# Nanobody mutations against a DUF4258 domain-containing protein

The target is a DUF4258 domain-containing protein from the DPANN group, or possibly one domain of it.

Target sequence: MDVSEALSIIKRGLKKEIVESKHFLDQCRDRNLEPASVREVLINNDLLGILEQDTDLYKILFFYEQRKDLNIILKILPDKRLRLVTLFPCYSERRKR

Starting nanobody, numbered sequentially along the chain: QVQLVESGGGLVQAGGSLRLSCAASGNIYSIIQMGWYRQTPGSQRELVATISLRGSGYAGNTNYVDSVKGRFTISGDNAKNTVYLQMSSLKPEDTAVYYCNLWQVDRRTFEVEHYWGQGTQVTVSS

In silico complex, binder last:
Amino acid sequence: MDVSEALSIIKRGLKKEIVESKHFLDQCRDRNLEPASVREVLINNDLLGILEQDTDLYKILFFYEQRKDLNIILKILPDKRLRLVTLFPCYSERRKR
Amino acid sequence: QVQLVESGGGLVQAGGSLRLSCAASGNIYSIIQMGWYRQTPGSQRELVATISLRGSGYAGNTNYVDSVKGRFTISGDNAKNTVYLQMSSLKPEDTAVYYCNLWQVDRRTFEVEHYWGQGTQVTVSS
Repeated sequence: MDVSEALSIIKRGLKKEIVESKHFLDQCRDRNLEPASVREVLINNDLLGILEQDTDLYKILFFYEQRKDLNIILKILPDKRLRLVTLFPCYSERRKR
Repeated sequence: QVQLVESGGGLVQAGGSLRLSCAASGNIYSIIQMGWYRQTPGSQRELVATISLRGSGYAGNTNYVDSVKGRFTISGDNAKNTVYLQMSSLKPEDTAVYYCNLWQVDRRTFEVEHYWGQGTQVTVSS
């Protein structure tokens, strides 16, 4: 699946029922992020990057409003629902201010 | 079923440099992150640096704790499932046991698996 097609499926899937893994929820809690707020940012904003990690498994880089970039790992399930697998920060020197 | 082999620790004078290495072997499926944590007696493990081995360019792939920014550099070799931590301008407060860490996604359950190395001692003398 090419990246453009995957992005379309991901953007539509974010608006439907989502499967949130325990690890994703734990990472949100540890960083004082609300899962619903993360989902809203992903829906409403352009992504900074998208990379296929494995078959139907994507790493998405996005800007979060607290002046840091975040990575989210998600899986496109066979029924085209999304599973949010985990979340972790990314440091960017170009975004220091 | 994943083993992490660390090397490169030791004793060094303040201002000196060390390079840590960590190689992953075993049942490797889809590594999403590797990194380094450190721990002193009586404290919790502290994140030092992480890298995504299958990420986009430099700006999107690394994360550092503020106290090491500009002094430490994490890098990786996807073909070898190996990460490195280049430590420069070392300070006595960098003295700790440094642990390698790996996150991967199980292809059947899509759960994150966590693995830790045994740790390597870094001692920075005044």

Every structure and effect on binding here comes from a prediction, so each is a plausible guess rather than a measurement.

## 1. I32P and V105A

The starting nanobody is the working design. What happens with I32P in its CDR1 and V105A in its CDR3?

Predicted binding is reduced. The binder's I32 originally rests against target I73, and its V105 against target L57. Smaller side chains may cover these hydrophobic residues less well, but the variant has no reliable pose to confirm this.

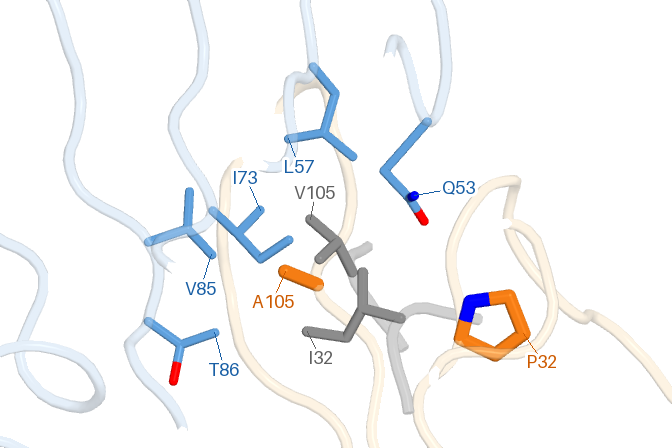
I32P and V105A, overlaid on the earlier pose near target L57 and I73, with old side chains gray, new ones orange and target residues blue. The close-ups each come from a single predicted structure, whose polar contacts are dashed; a bond that most other predictions lack is treated as absent in the text.

## 2. S52P

How does S52P in CDR2 compare with the working design?

Predicted binding is essentially unchanged. Proline cannot reproduce the hydrogen bond from binder S52 to target K59, and its placement is uncertain, so the contacts do not explain the tie. The working design keeps serine.

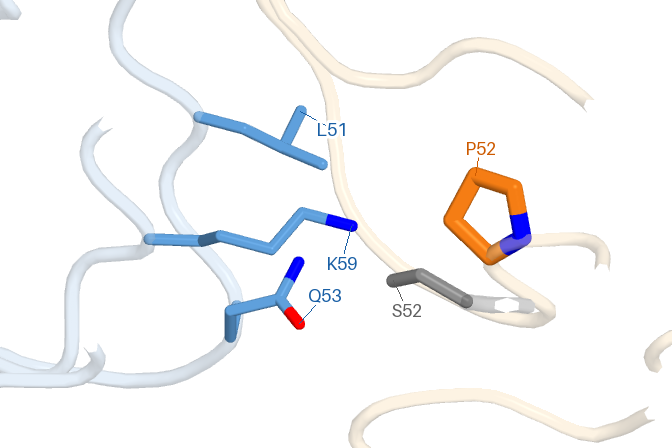
S52P near target L51, Q53 and K59.

## 3. S52E and V105L

What follows from pairing S52E in CDR2 with V105L in CDR3?

The variant ranks lower. Glutamate could in principle turn the hydrogen bond with target K59 into a salt bridge, and leucine could still meet target L57. Both add bulk, however, and no dependable pose shows whether either fits.

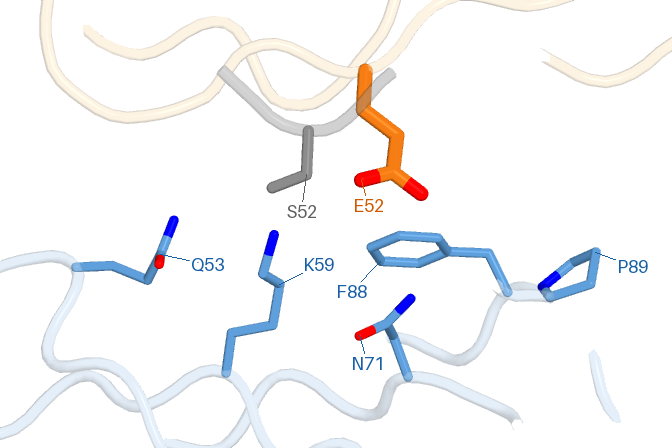
S52E near target Q53, K59 and N71.

## 4. S52L and R107K

How does the binder fare with S52L in CDR2 and R107K in CDR3?

It scores below the working design. Leucine lacks the hydroxyl that bonds to target K59, while lysine keeps the charge of an arginine that only grazes target D54. With the pose unresolved, neither mutation can be singled out.

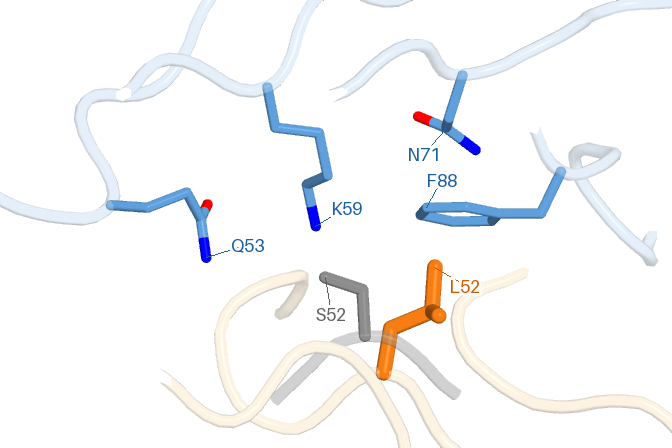
S52L near target Q53, K59 and F88.

## 5. R54N and F110R

What do R54N in CDR2 and F110R in CDR3 do together?

They are predicted to diminish binding. Binder R54 only brushes the target, but F110 lies against target K75 and R83, and its backbone hydrogen-bonds to R83. An arginine beside these positive residues may be repelled, though the new arrangement is uncertain.

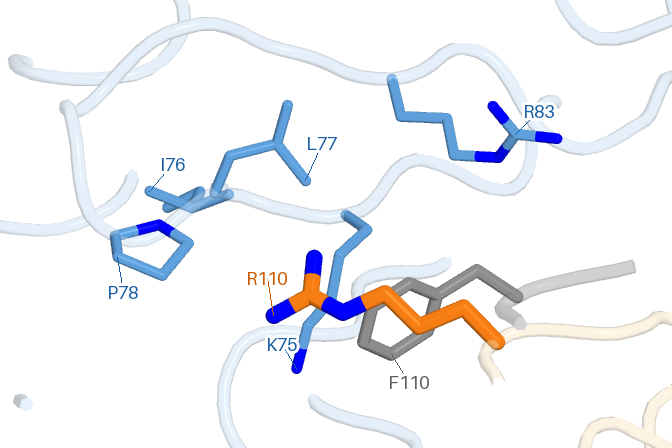
F110R, overlaid on the earlier pose near target K75 and R83.

## 6. S56I and F110D

Where does a variant with S56I in CDR2 and F110D in CDR3 rank?

It ranks higher and becomes the working design. Binder D110 forms salt bridges with target K75 and R83, supplying a complementary charge that phenylalanine lacks. Where binder S56 only skims target L51, I56 makes a backbone-to-backbone hydrogen bond with target E52, on a strand.

The pose shifts as well. Binder I32 gains contacts with target Q53 and K59, and binder Y58 with target V3, while binder E111 and H114 let go of target R83 and H23, respectively. Either mutation, or both, could account for the gain.

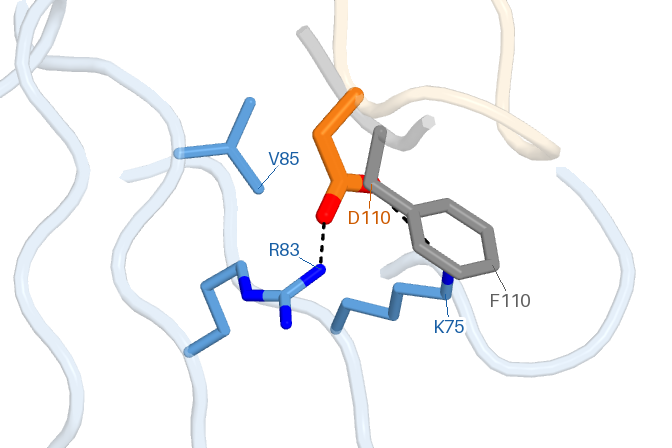
F110D near target K75, R83 and V85.

## 7. W103M

What is the effect of W103M alone, in CDR3?

Predicted binding is improved, and M103 is carried forward. In the shifted pose, the binder's tryptophan makes only glancing contact with target H23, T86 and F88, whereas methionine settles against F88. A flexible hydrophobic chain probably fits this surface better than a large, rigid ring.

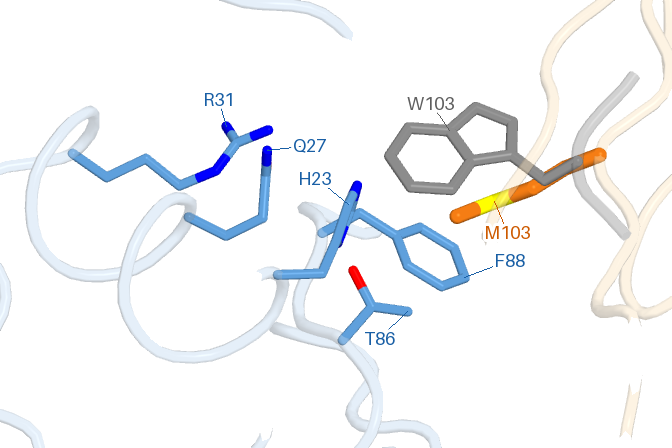
W103M near target H23, T86 and F88.

## 8. Y58L

How does Y58L in CDR2 score?

It scores below the working design. Binder Y58 lies against target V3, G49 and I50 and pairs its backbone with I50. Leucine instead meets target L61 in a shifted pose. Despite new contacts elsewhere, binder S30, I32 and L47 lose interactions with target D54, K59 and Y91, respectively. The tyrosine may help hold CDR2 along the target strand.

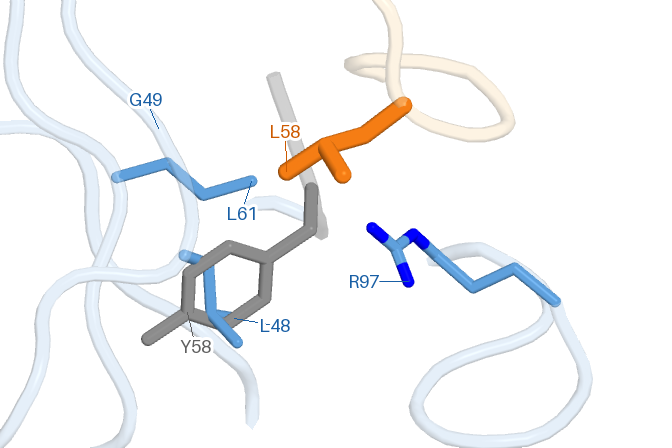
Y58L near target G49 and L61, with the old binder overlaid on the new pose.

## 9. V105L and R107Y

What comes of combining V105L and R107Y, both in CDR3?

Predicted binding is greatly reduced, and no reliable pose emerges. In the working design, binder V105 touches target V85, while binder R107 rests on target D54 and hydrogen-bonds with T55 and K75. Tyrosine removes a positive charge beside D54, and leucine may crowd its site. Either could contribute.

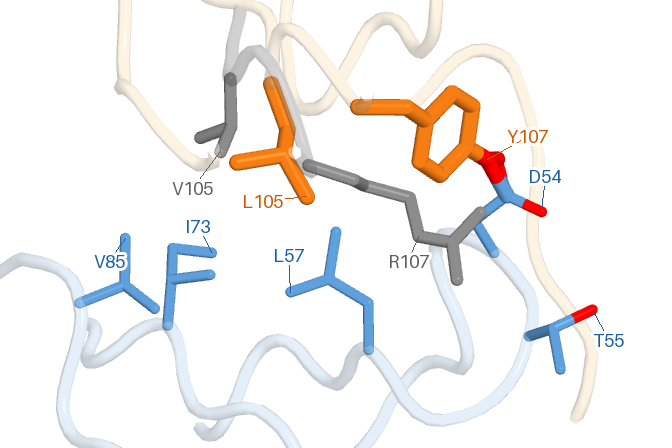
V105L and R107Y near target D54, T55 and V85.

## 10. Q33D and G55N

Do Q33D in CDR1 and G55N in CDR2 move the ranking?

Predicted binding is about the same, so neither is kept. Binder D33 forms a salt bridge with target K59, which glutamine hardly reaches, and position 55 remains peripheral. However, binder I32 and S52 lose their hydrogen bonds to K59, and binder D66 approaches the like-charged target E93. Gains and losses may cancel.

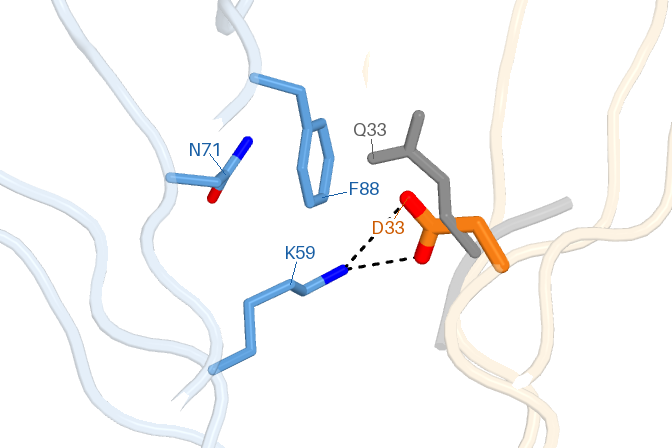
Q33D near target K59, N71 and F88.

## 11. G55T and V112H

How does the binder respond to G55T in CDR2 with V112H in CDR3?

It ranks far lower, with its placement unresolved. Binder V112 sits against target H23 and T86, where a larger, polar histidine may fit poorly. Binder G55 has little target contact, though threonine could restrict the loop's shape.

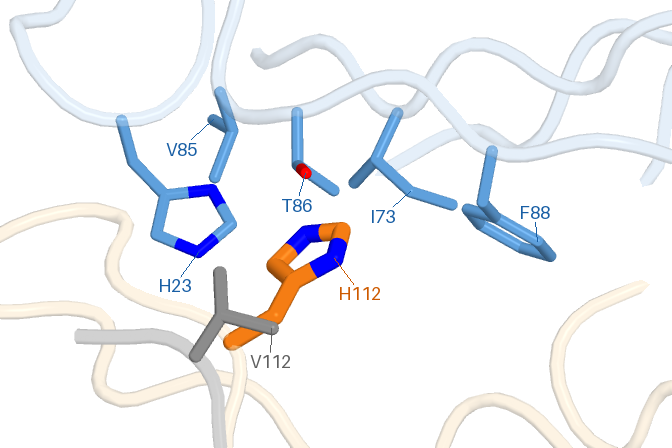
V112H, overlaid on the earlier pose near target H23, V85 and T86.

## 12. S52D and I56S

What happens in CDR2 when S52D accompanies I56S, which restores the starting serine?

The pair is predicted to diminish binding. Binder D52 upgrades the hydrogen bond with target K59 to a salt bridge, but S56 loses the backbone bond to target E52 and has no lasting contact. The pose shifts, adding some contacts but loosening CDR1 from target Q53, D54 and K59. The added salt bridges apparently do not offset these losses.

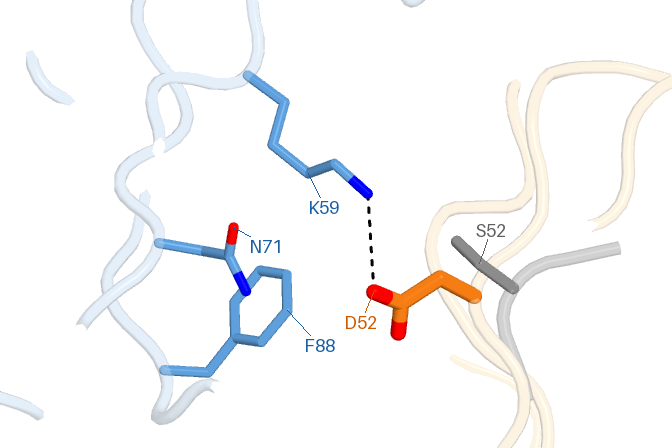
S52D near target K59 and N71, with the old binder overlaid on the new pose.

## 13. S52L and D110Y

How do S52L in CDR2 and D110Y in CDR3 compare with the working design?

The variant scores far below it and cannot be placed with confidence. Leucine gives up the hydrogen bond to target K59, and tyrosine cannot form the salt bridges with target K75 and R83. Since S52P earlier removes the hydroxyl at no evident cost, the lost charge is the likelier cause, though that tie involves a different working design.

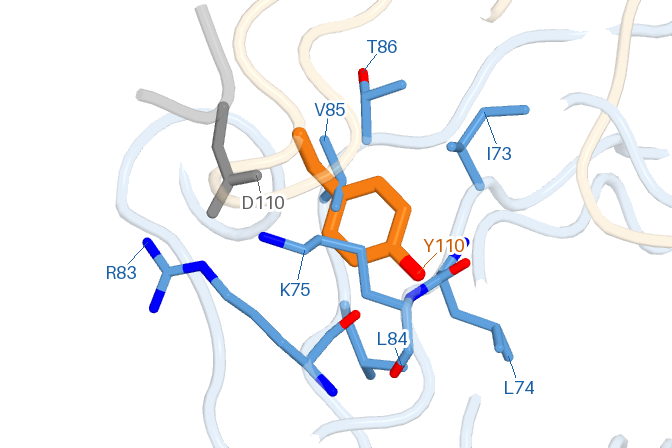
D110Y, overlaid on the earlier pose near target K75, R83 and V85.

## 14. S30I and I32M

What is predicted for S30I and I32M, both in CDR1?

Predicted binding is sharply reduced. Binder S30 hydrogen-bonds to target D54, which an isoleucine side chain cannot do. Binder I32 nestles against target Q53 and I73, and methionine keeps its hydrophobicity but not its branched shape. No dependable pose separates these effects.

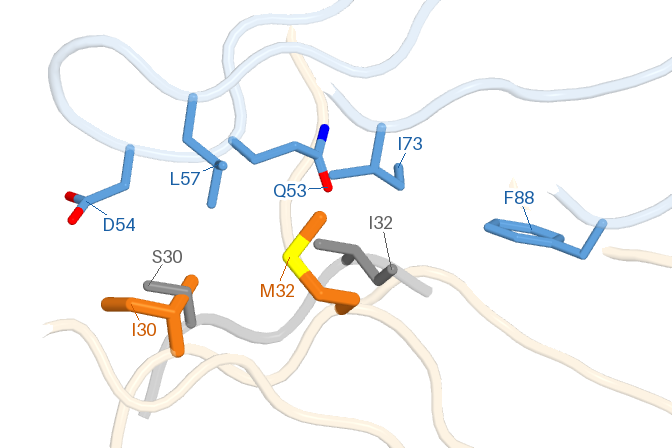
S30I and I32M near target Q53, D54 and I73.

## 15. I32T and G57S

Where do I32T in CDR1 and G57S in CDR2 leave the binder?

It ranks much lower, and its pose is uncertain. Threonine keeps the branching but offers less hydrophobic surface to target I73. Binder G57 only grazes target V3, I50 and L51, yet a side chain there might disturb the backbone pairing on either side.

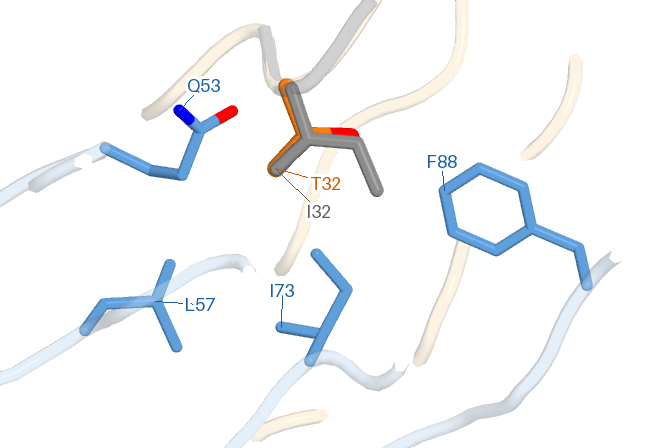
I32T near target Q53, L57 and I73.

## 16. I32R and G55Q

What results from I32R in CDR1 together with G55Q in CDR2?

They are predicted to diminish binding greatly. Arginine brings a long, charged chain to a site bordered by hydrophobic target I73, and glutamine replaces a flexible glycine near target L51. Without a trustworthy pose, both explanations remain tentative.

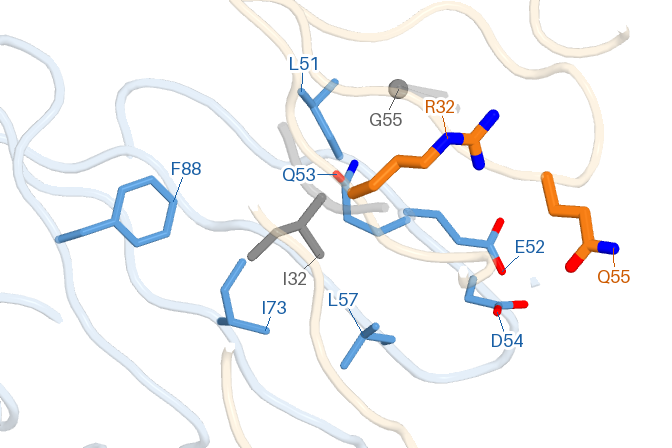
I32R and G55Q, overlaid on the earlier pose near target L51, Q53 and I73.

## 17. I32S and S52R

How does I32S in CDR1 fare alongside S52R in CDR2?

The variant scores well below the working design, by a large margin, and has no settled pose. Serine probably leaves target I73 poorly covered, while arginine replaces a hydrogen-bond partner of target K59 with a like charge.

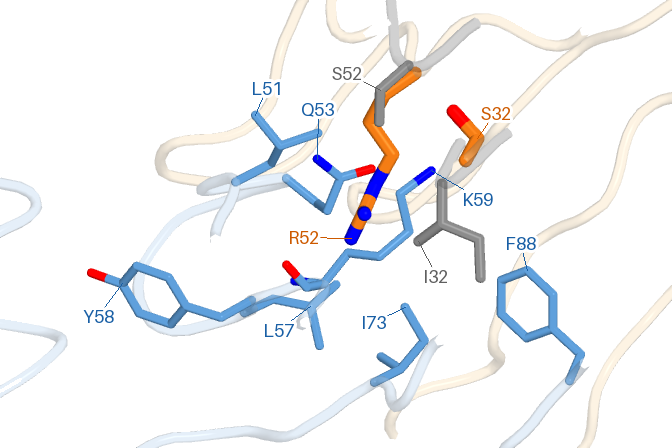
I32S and S52R, overlaid on the earlier pose near target K59 and I73.

## 18. Q33D and V112P

What happens when Q33D in CDR1 is paired with V112P in CDR3?

This variant is predicted to boost binding, and both mutations are kept. Binder D33 again forms the salt bridge to target K59 that glutamine cannot. Binder P112 retains valine's contacts with target H23 and T86 and adds V85, which binder V105 releases. Binder I32 and S52 now hydrogen-bond to target Q53 instead of K59, and framework N63 gains a bond to the backbone of target Y91.

Proline may steady CDR3 while filling this site. The earlier tie with Q33D and G55N hints that it matters, but neither mutation is tested alone.

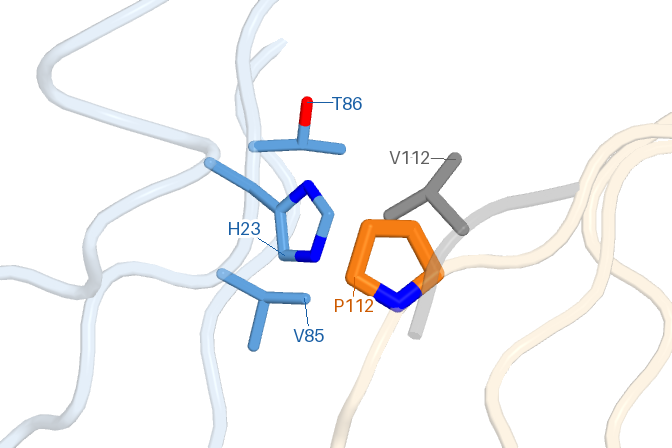
V112P near target H23, V85 and T86.

## The best design

The best design carries Q33D, S56I, W103M, F110D and V112P. It ranks far higher than the start, and its predicted interface is moderately confident.

Its sequence: QVQLVESGGGLVQAGGSLRLSCAASGNIYSIIDMGWYRQTPGSQRELVATISLRGIGYAGNTNYVDSVKGRFTISGDNAKNTVYLQMSSLKPEDTAVYYCNLMQVDRRTDEPEHYWGQGTQVTVSS

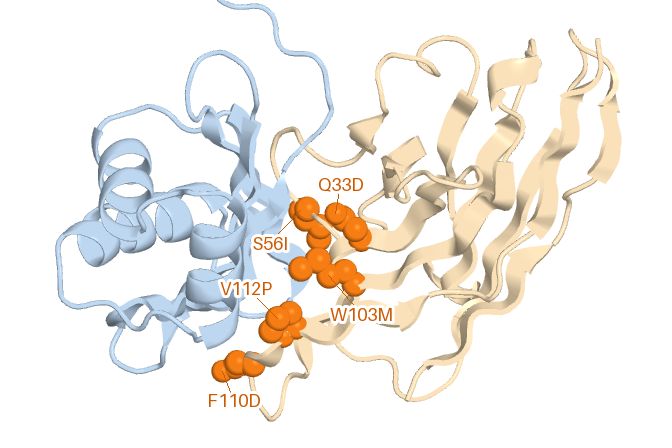
The whole final complex, with the target pale blue, the binder pale orange and side chains that differ from the start as orange spheres.

## What this target wants

The predictions favor acidic side chains facing the target's basic residues: binder D33 at target K59, D110 at K75 and E111 at R83. Target D54 takes the opposite charge from binder R107, plus a hydrogen bond from S30.

They also favor modestly sized hydrophobic side chains: binder I32 against target I73, V105 against L57, M103 against T86 and F88, and P112 against H23, V85 and T86. In CDR2, binder I56 and Y58 pair their backbones with target E52 and I50, while framework L47 and N63 hold the target loop around Y91. Among the side-chain changes, only methionine over tryptophan at 103 and tyrosine over leucine at 58 are preferences established by single mutations.

The predictions argue against replacing binder I32, V105 or R107, adding larger side chains at 52, putting histidine at 112, or placing a positive or aromatic residue at 110. These warnings all come from paired mutations, so they are less certain for any one position.